The target, a DUF4268 domain-containing protein from Paenibacillus: MNLKLVPLRIPSGWSVTLNDFTESYPERFIDDDYEHRWEFKEDILQLRSKSRNKIIDLGWYPEFSADGQYKLVLVDTSEEDEEGSFCWNVIFEFESKSIEDIRLKIEELLQL

The starting design, a minibinder of 68 residues: GRTYIVTFRTKEEAAEWLEENGFEFEEGENKIVVKESPNGVDEVTAEYNEIIGNFVVTYDEDALAALQ

Co-folded model of the target and the binder:
């Protein structure tokens, strides 16, 4: 409830679909009694660039588990499936328990 | 300069960010009117985005260069 969003600088060409990426102190998440356990969900952050045909997607896996970690994926959306929707083609994955690692990696991906 | 956005859950957090970065501003209901950046760059807006439920600050990177 009192958690601030992790500061992210999102350059033009990207839009925010969802941002619940909070300074949740994952290093303190060692058991079921953690006050902010519910921040560690599968749907944390999603950014999209239609012009680049890319999605950046962030979640915590396993959901709500102290044994989990952030999973960041870069998705290429340029291919269509048989129904004319884009394919969820993961071209890059990065996993870490560290908010700073994830923040830096997101900013690297945004430069592509 | 290049344009960036940062997002916040609340107007208060966005205002705190603007203050920390040396902007002069006036708070309204669903926007913050930026009156002066520390280096005179005027390309700064701060408005609530109803679609994502975040307060969004849009700025030219040069607006922050004077804080270093």
């Amino acid at each position: 409830m009192n958690l601030k969003l992790v500061p992210l600088r999102i350059p033009s060409g990207w839009s925010v679909t969802l941002n619940d990426f909070t300074e949740s102190y994952p290093e303190r998440f060692i058991d079921d009694d953690y006050e902010h356990r519910w921040e560690f969900k599968e749907d944390i952050l999603q950014l999209r660039s239609k012009s680049r045909n890319k999605i950046i997607d962030l979640g915590w896996y396993p959901e709500f588990s102290a044994d989990g970690q952030y999973k960041l994926v870069l998705v290429d959306t340029s291919e269509e499936d048989e129904e004319g929707s884009f394919c969820w083609n993961v071209i890059f994955e990065f996993e870490s328990k560290s908010i700073e690692d994830i923040r830096l990696k997101i900013e690297e991906l945004l430069q592509l | 300069g290049r344009t960036y956005i940062v997002t916040f859950r609340t107007k208060e957090e966005a205002a705190e960010w603007l203050e920390e970065n040396g902007f002069e501003f006036e708070e309204g209901e669903n926007k913050i009117v930026v009156k002066e950046s520390p280096n005179g760059v005027d390309e700064v807006t701060a408005e609530y985005n109803e679609i994502i439920g975040n307060f969004v600050v849009t700025y030219d990177e040069d607006a922050l260069a004077a804080l270093q």

The site centres on a target loop running from Leu3 to Ser12, with Val16, Asn19 and Asp20 nearby. The binder's first strand lies along this loop, its Thr3 and Ile5 forming backbone hydrogen bonds with target Ser12 and Ile10. All structures and binding outcomes here are computed, not measured in an experiment.

Each variant makes one change to the working design, the best design so far.

Binder Tyr59, on the fifth strand, only grazes target Arg9. Is Y59V a change I'd regret ordering?

Prediction: Probably; binding gets worse, and the binder can no longer be placed with confidence. So faint a contact hardly explains this, but the ring may support the binder's own fold.

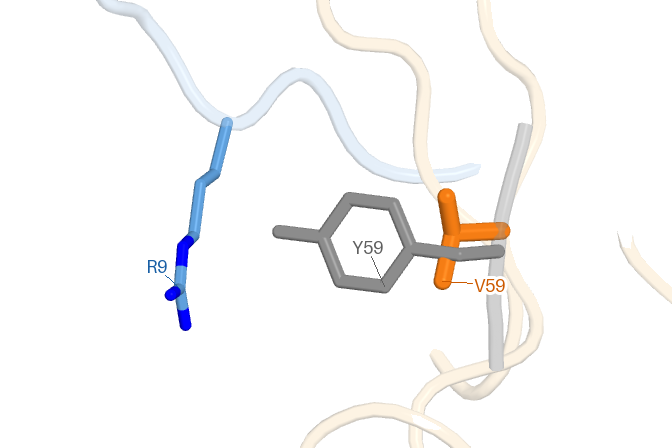
Y59V beside target Arg9, with the old side chain gray, the new one orange and target residues blue. In every panel, a dashed line is a polar contact in that particular model; the text counts only contacts that most of the models share.

Binder Tyr4, on the first strand, rests against target Arg9 and Pro11. Is Y4E tolerated without loss of affinity?

Prediction: Yes, and affinity even improves. Glu4 keeps both contacts and adds a salt bridge to target Arg9, while binder Val6 gains contact with target Pro7. The pairing of opposite charges is the likely benefit. Y4E joins the working design.

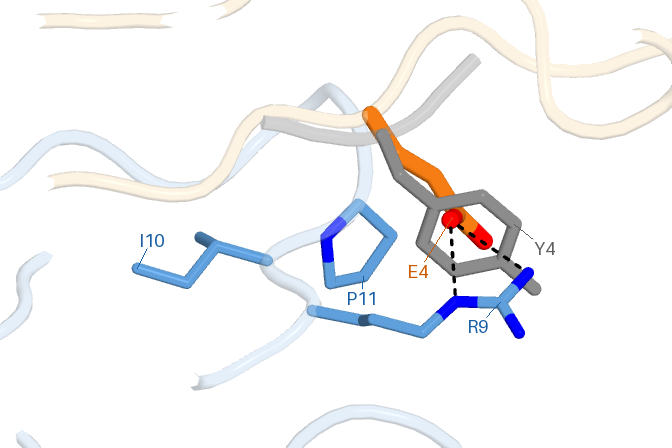
Y4E with target Arg9, Ile10 and Pro11.

Binder Phe8, on the first strand, just brushes target Leu5. Is binding enhanced by F8E?

Prediction: No, it is greatly diminished, and no reliable binding arrangement emerges. Phenylalanine may belong to the binder's hydrophobic core, where a charge would be costly.

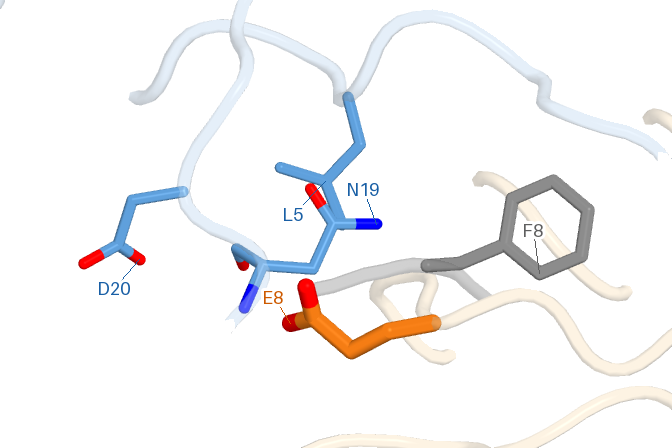
F8E laid onto the earlier design's pose, with target Leu5, Asn19 and Asp20.

Binder Asn54, on the fifth strand, has only marginal contact with target Leu5 and Asn19. Would I regret ordering N54Q?

Prediction: No, it improves binding. Gln54 hydrogen-bonds to the backbone of target Asn19, probably because an extra methylene brings its amide within reach. Binder Trp17 also settles against target Pro7. N54Q is carried forward.

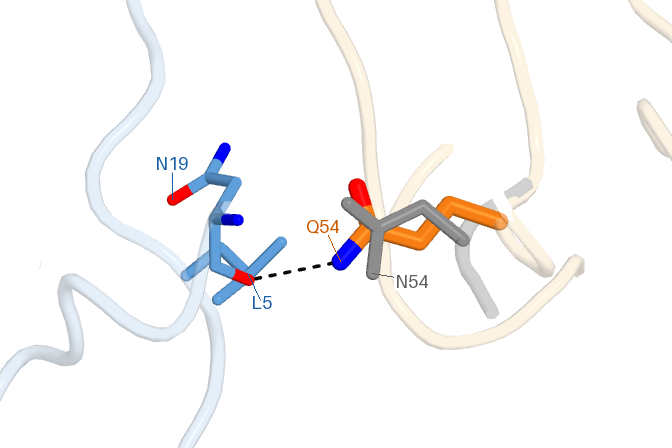
N54Q with target Leu5 and Asn19.

Binder Glu16, on the first helix, forms a salt bridge with target Lys4. Is E16G tolerated without loss of affinity?

Prediction: Yes, with affinity about unchanged. Gly16 makes no lasting target contact, which suggests that the bridge contributes little, as is common for charge pairs exposed to water. The working design keeps Glu16.

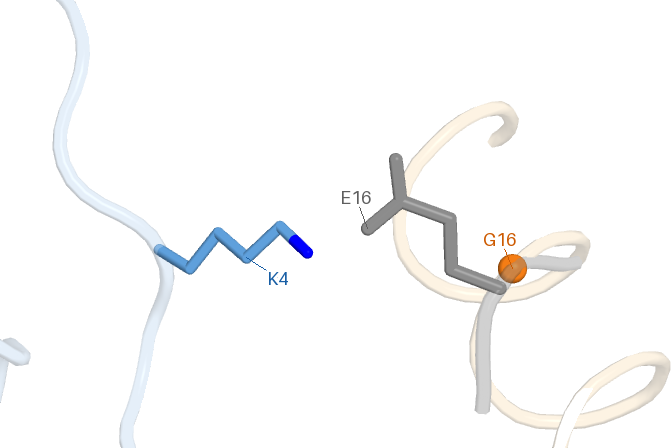
E16G with target Lys4.

Binder Glu13, on the same helix, lies against target Lys4. Does E13D enhance binding?

Prediction: Yes, binding is enhanced. Asp13 touches the same lysine and carries the same charge on a shorter side chain, so the contacts leave the gain unexplained. E13D enters the working design.

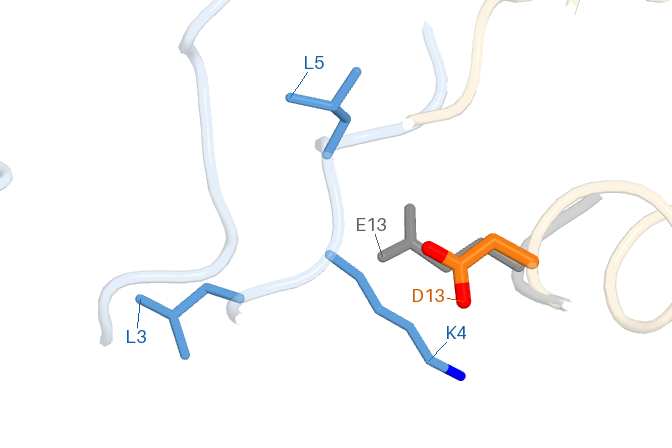
E13D with target Leu3, Lys4 and Leu5.

The binder's own Arg9, in a loop, hydrogen-bonds to the backbone of target Leu3, leans on Leu5 and forms a salt bridge with Asp20. Is R9K an order I'd regret?

Prediction: Not really; binding is about the same. Lysine preserves the contacts with target Leu3 and Leu5 but loses the bridge to Asp20, which therefore seems dispensable. The arginine stays.

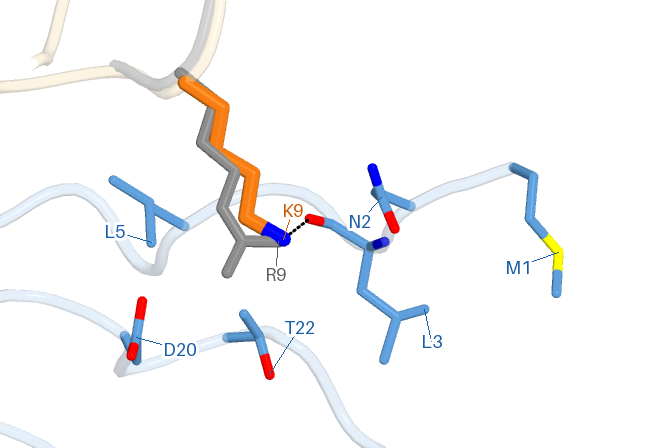
Binder R9K with target Leu3, Leu5, Asp20 and their neighbours.

Binder Gln54 hydrogen-bonds to the backbone of target Asn19. Can the design take Q54M without losing affinity?

Prediction: Yes, affinity is essentially unchanged. Met54 nestles against target Leu5 and Asn19, while binder Ile52 loses contact with target Val16. Packing may offset the missing hydrogen bond, so reach could matter more here than polarity. Gln54 is retained.

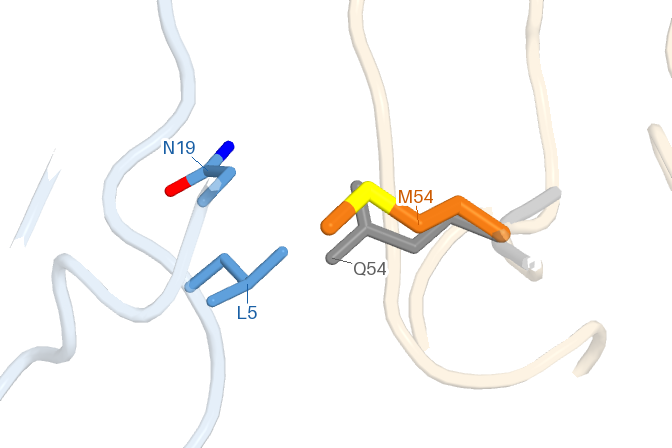
Q54M with target Leu5 and Asn19.

Binder Phe8 makes only glancing contact with target Leu5. Is binding enhanced by F8V?

Prediction: No, it is diminished. Val8 still skims Leu5, and target Arg9 gains a hydrogen bond from binder Tyr59 but loses its packing with Glu4. A role in the binder's core would fit both changes at position 8, with a smaller hydrophobic residue doing less harm than a charged one.

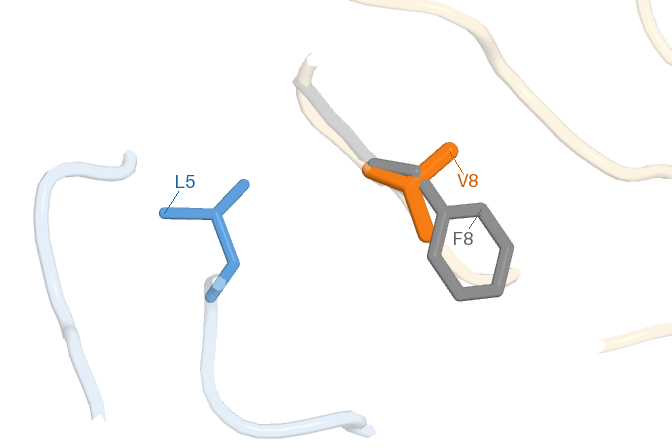
F8V with target Leu5.

Binder Glu4 touches target Pro11 and Arg9, pairing with the latter's charge. Would I be sorry to have ordered E4W?

Prediction: Probably; binding gets much worse. Trp4 contacts target Arg9, Ile10 and Pro11 but cannot form the salt bridge. Binder Ile5 loses its packing with target Ile10, and Val6 and Trp17 lose theirs with target Pro7. The bulky ring seems to displace its neighbours, a cost that a new bridge from binder Arg9 to target Glu39 does not repay.

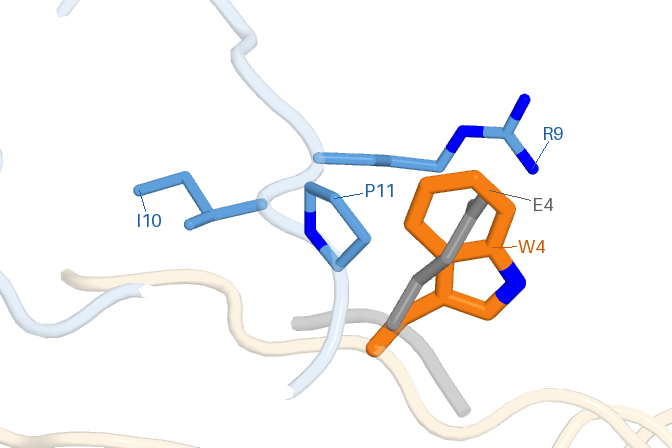
E4W with target Arg9, Ile10 and Pro11.

Binder Asn21, on the first helix, has no consistent contact with the target. Is N21E tolerated without loss of affinity?

Prediction: Yes, and affinity rises. Glu21 has no regular target partner either, but the backbone of binder Ala65 now hydrogen-bonds to target Arg9. The effect may be indirect, with the added negative charge helping to position that arginine. N21E is carried forward.

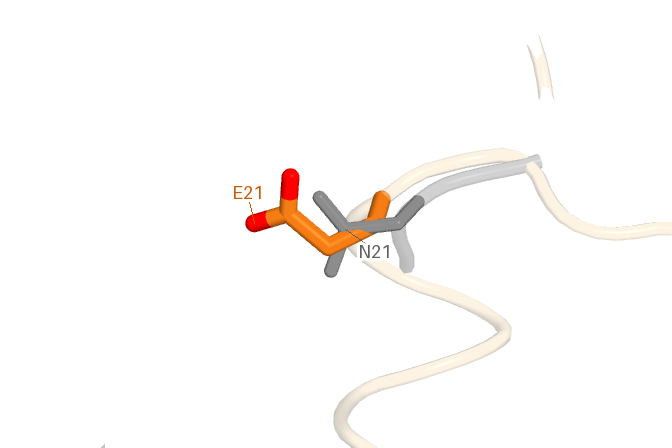
N21E, with no target residue close enough to be drawn.

Binder Leu64, in a loop near the chain's end, sits against target Arg9. Does L64Y enhance binding?

Prediction: No, binding is sharply diminished. Tyr64 still meets that arginine, but the hydrogen bond from binder Ala65 disappears. The larger ring may push the loop out of position.

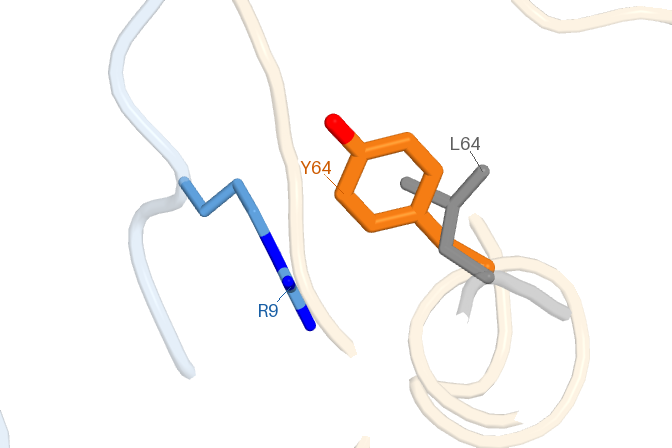
L64Y with target Arg9.

Binder Glu4 combines packing against target Arg9 and Pro11 with a salt bridge to the arginine. Is E4I a change I'd regret ordering?

Prediction: Probably; binding weakens. Ile4 touches both residues without forming the bridge, and binder Leu64 and Ala65 let go of target Arg9. Tyrosine, tryptophan and isoleucine all pack here yet trail glutamate, which points to charge as its advantage.

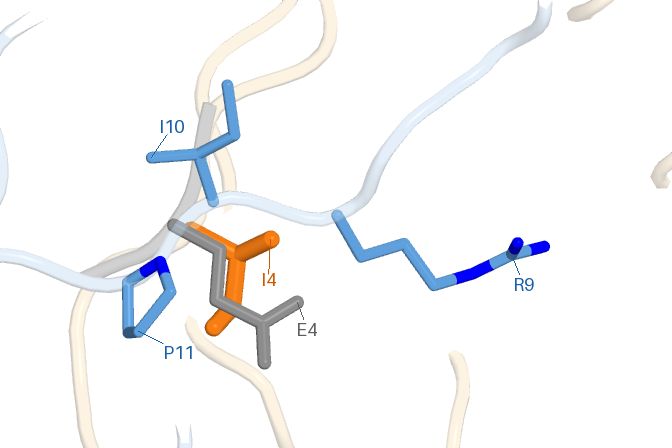
E4I with target Arg9, Ile10 and Pro11.

Binder Trp17, on the first helix, lies against target Pro7. Is W17I tolerated with affinity intact?

Prediction: No, much affinity is lost. Ile17 has no stable hold on the target, and binder Arg2 parts from target Pro11, Ser12 and Arg52. Binder Glu4 gains contact with target Ile10, and Glu21 forms a salt bridge with target Arg9, but these do not compensate. Aromatic rings suit proline well, and isoleucine is probably too short to substitute.

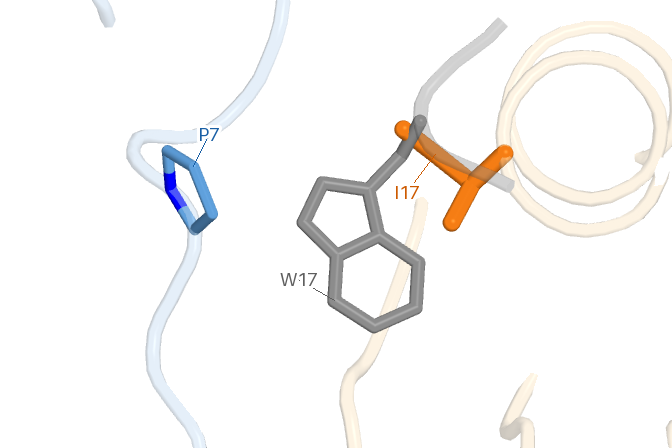
W17I with target Pro7.

Binder Arg2, in the opening loop, touches target Pro11 and hydrogen-bonds to the backbone of Ser12, close to the like charge of target Arg52. Is binding enhanced by R2Y?

Prediction: No, it is greatly diminished. Tyr2 scarcely reaches target Pro11 and Ser12, and binder Ala65 loses its bond to target Arg9. Arginine's contacts apparently outweigh any repulsion.

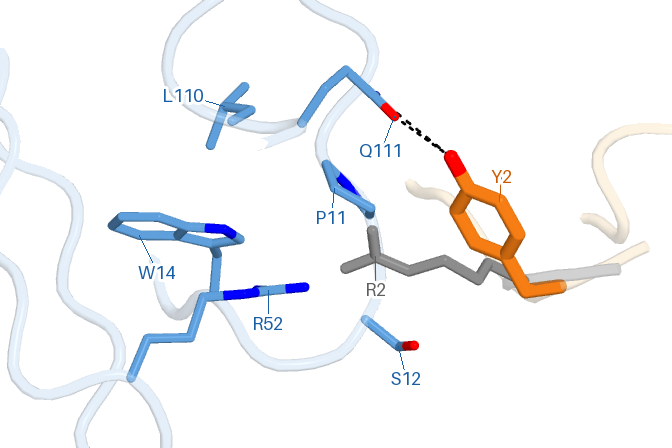
R2Y with target Pro11, Ser12, Trp14, Arg52, Leu110 and Gln111.

Binder Leu64 flanks target Arg9. Would I regret ordering L64H?

Prediction: Probably; binding gets worse. His64 keeps the contact, but the hydrogen bonds from binder Ala65 to target Arg9 and from binder Arg2 to target Ser12 are lost. Both rings tried here cost the Ala65 bond, suggesting that leucine's aliphatic shape seats the loop better.

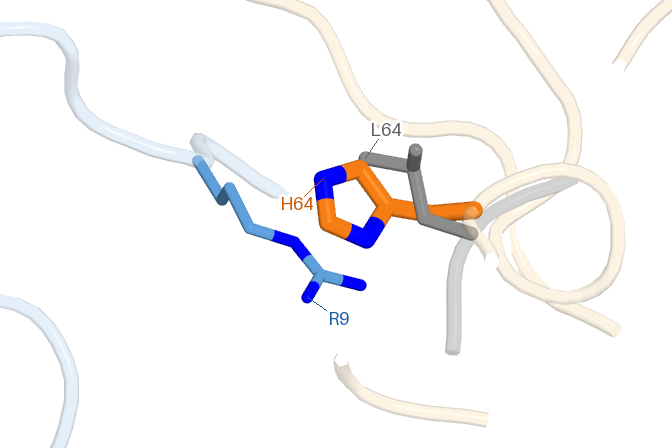
L64H with target Arg9.

Binder Val6, on the first strand, fits against target Pro7, Leu8 and Arg9. Is V6Y tolerated without loss of affinity?

Prediction: No, affinity falls steeply, and the binder's placement becomes uncertain. There is probably no room for tyrosine where the two chains run so close together.

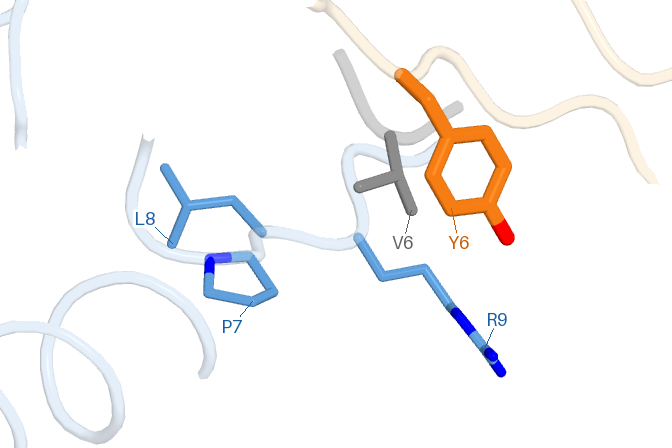
V6Y with target Pro7, Leu8 and Arg9.

The best design overall carries Y4E, E13D, N21E and N54Q. Its interface is modelled with confidence, and it is predicted to bind far better than the starting design.

Its sequence: GRTEIVTFRTKEDAAEWLEEEGFEFEEGENKIVVKESPNGVDEVTAEYNEIIGQFVVTYDEDALAALQ

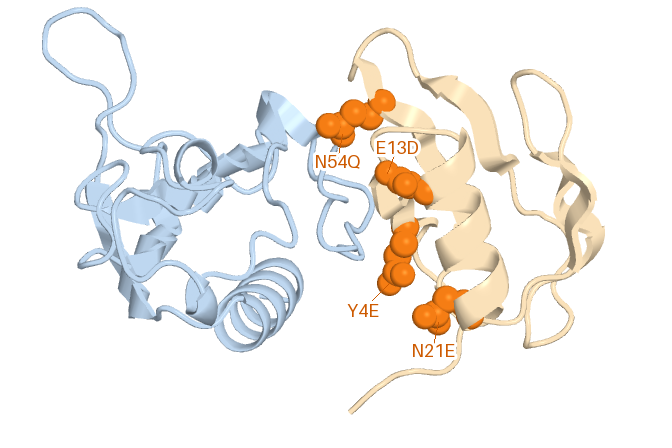
The final complex, with the target pale blue, the binder pale orange and the side chains that differ from the start as orange spheres.

The predictions favor a binder whose first strand pairs with the backbone of target Ile10 and Ser12, with Thr7 hydrogen-bonding to target Asn19, and which surrounds target Arg9. In the binder, that calls for a negative charge at position 4, a compact valine at 6 and leucine at 64, beside the Ala65 backbone bond. They also favor arginine at 2 for target Pro11 and Ser12, tryptophan at 17 for target Pro7, and glutamine or methionine at 54 to reach target Asn19.

Binder Asp13 and Glu21 improve predicted binding for less clear reasons, while the salt bridges to target Lys4 and Asp20 each appear optional. The changes to avoid are uncharged residues at binder position 4, rings at 2, 6 or 64, and smaller replacements for Phe8, Trp17 or Tyr59, even where the aromatic residue hardly meets the target.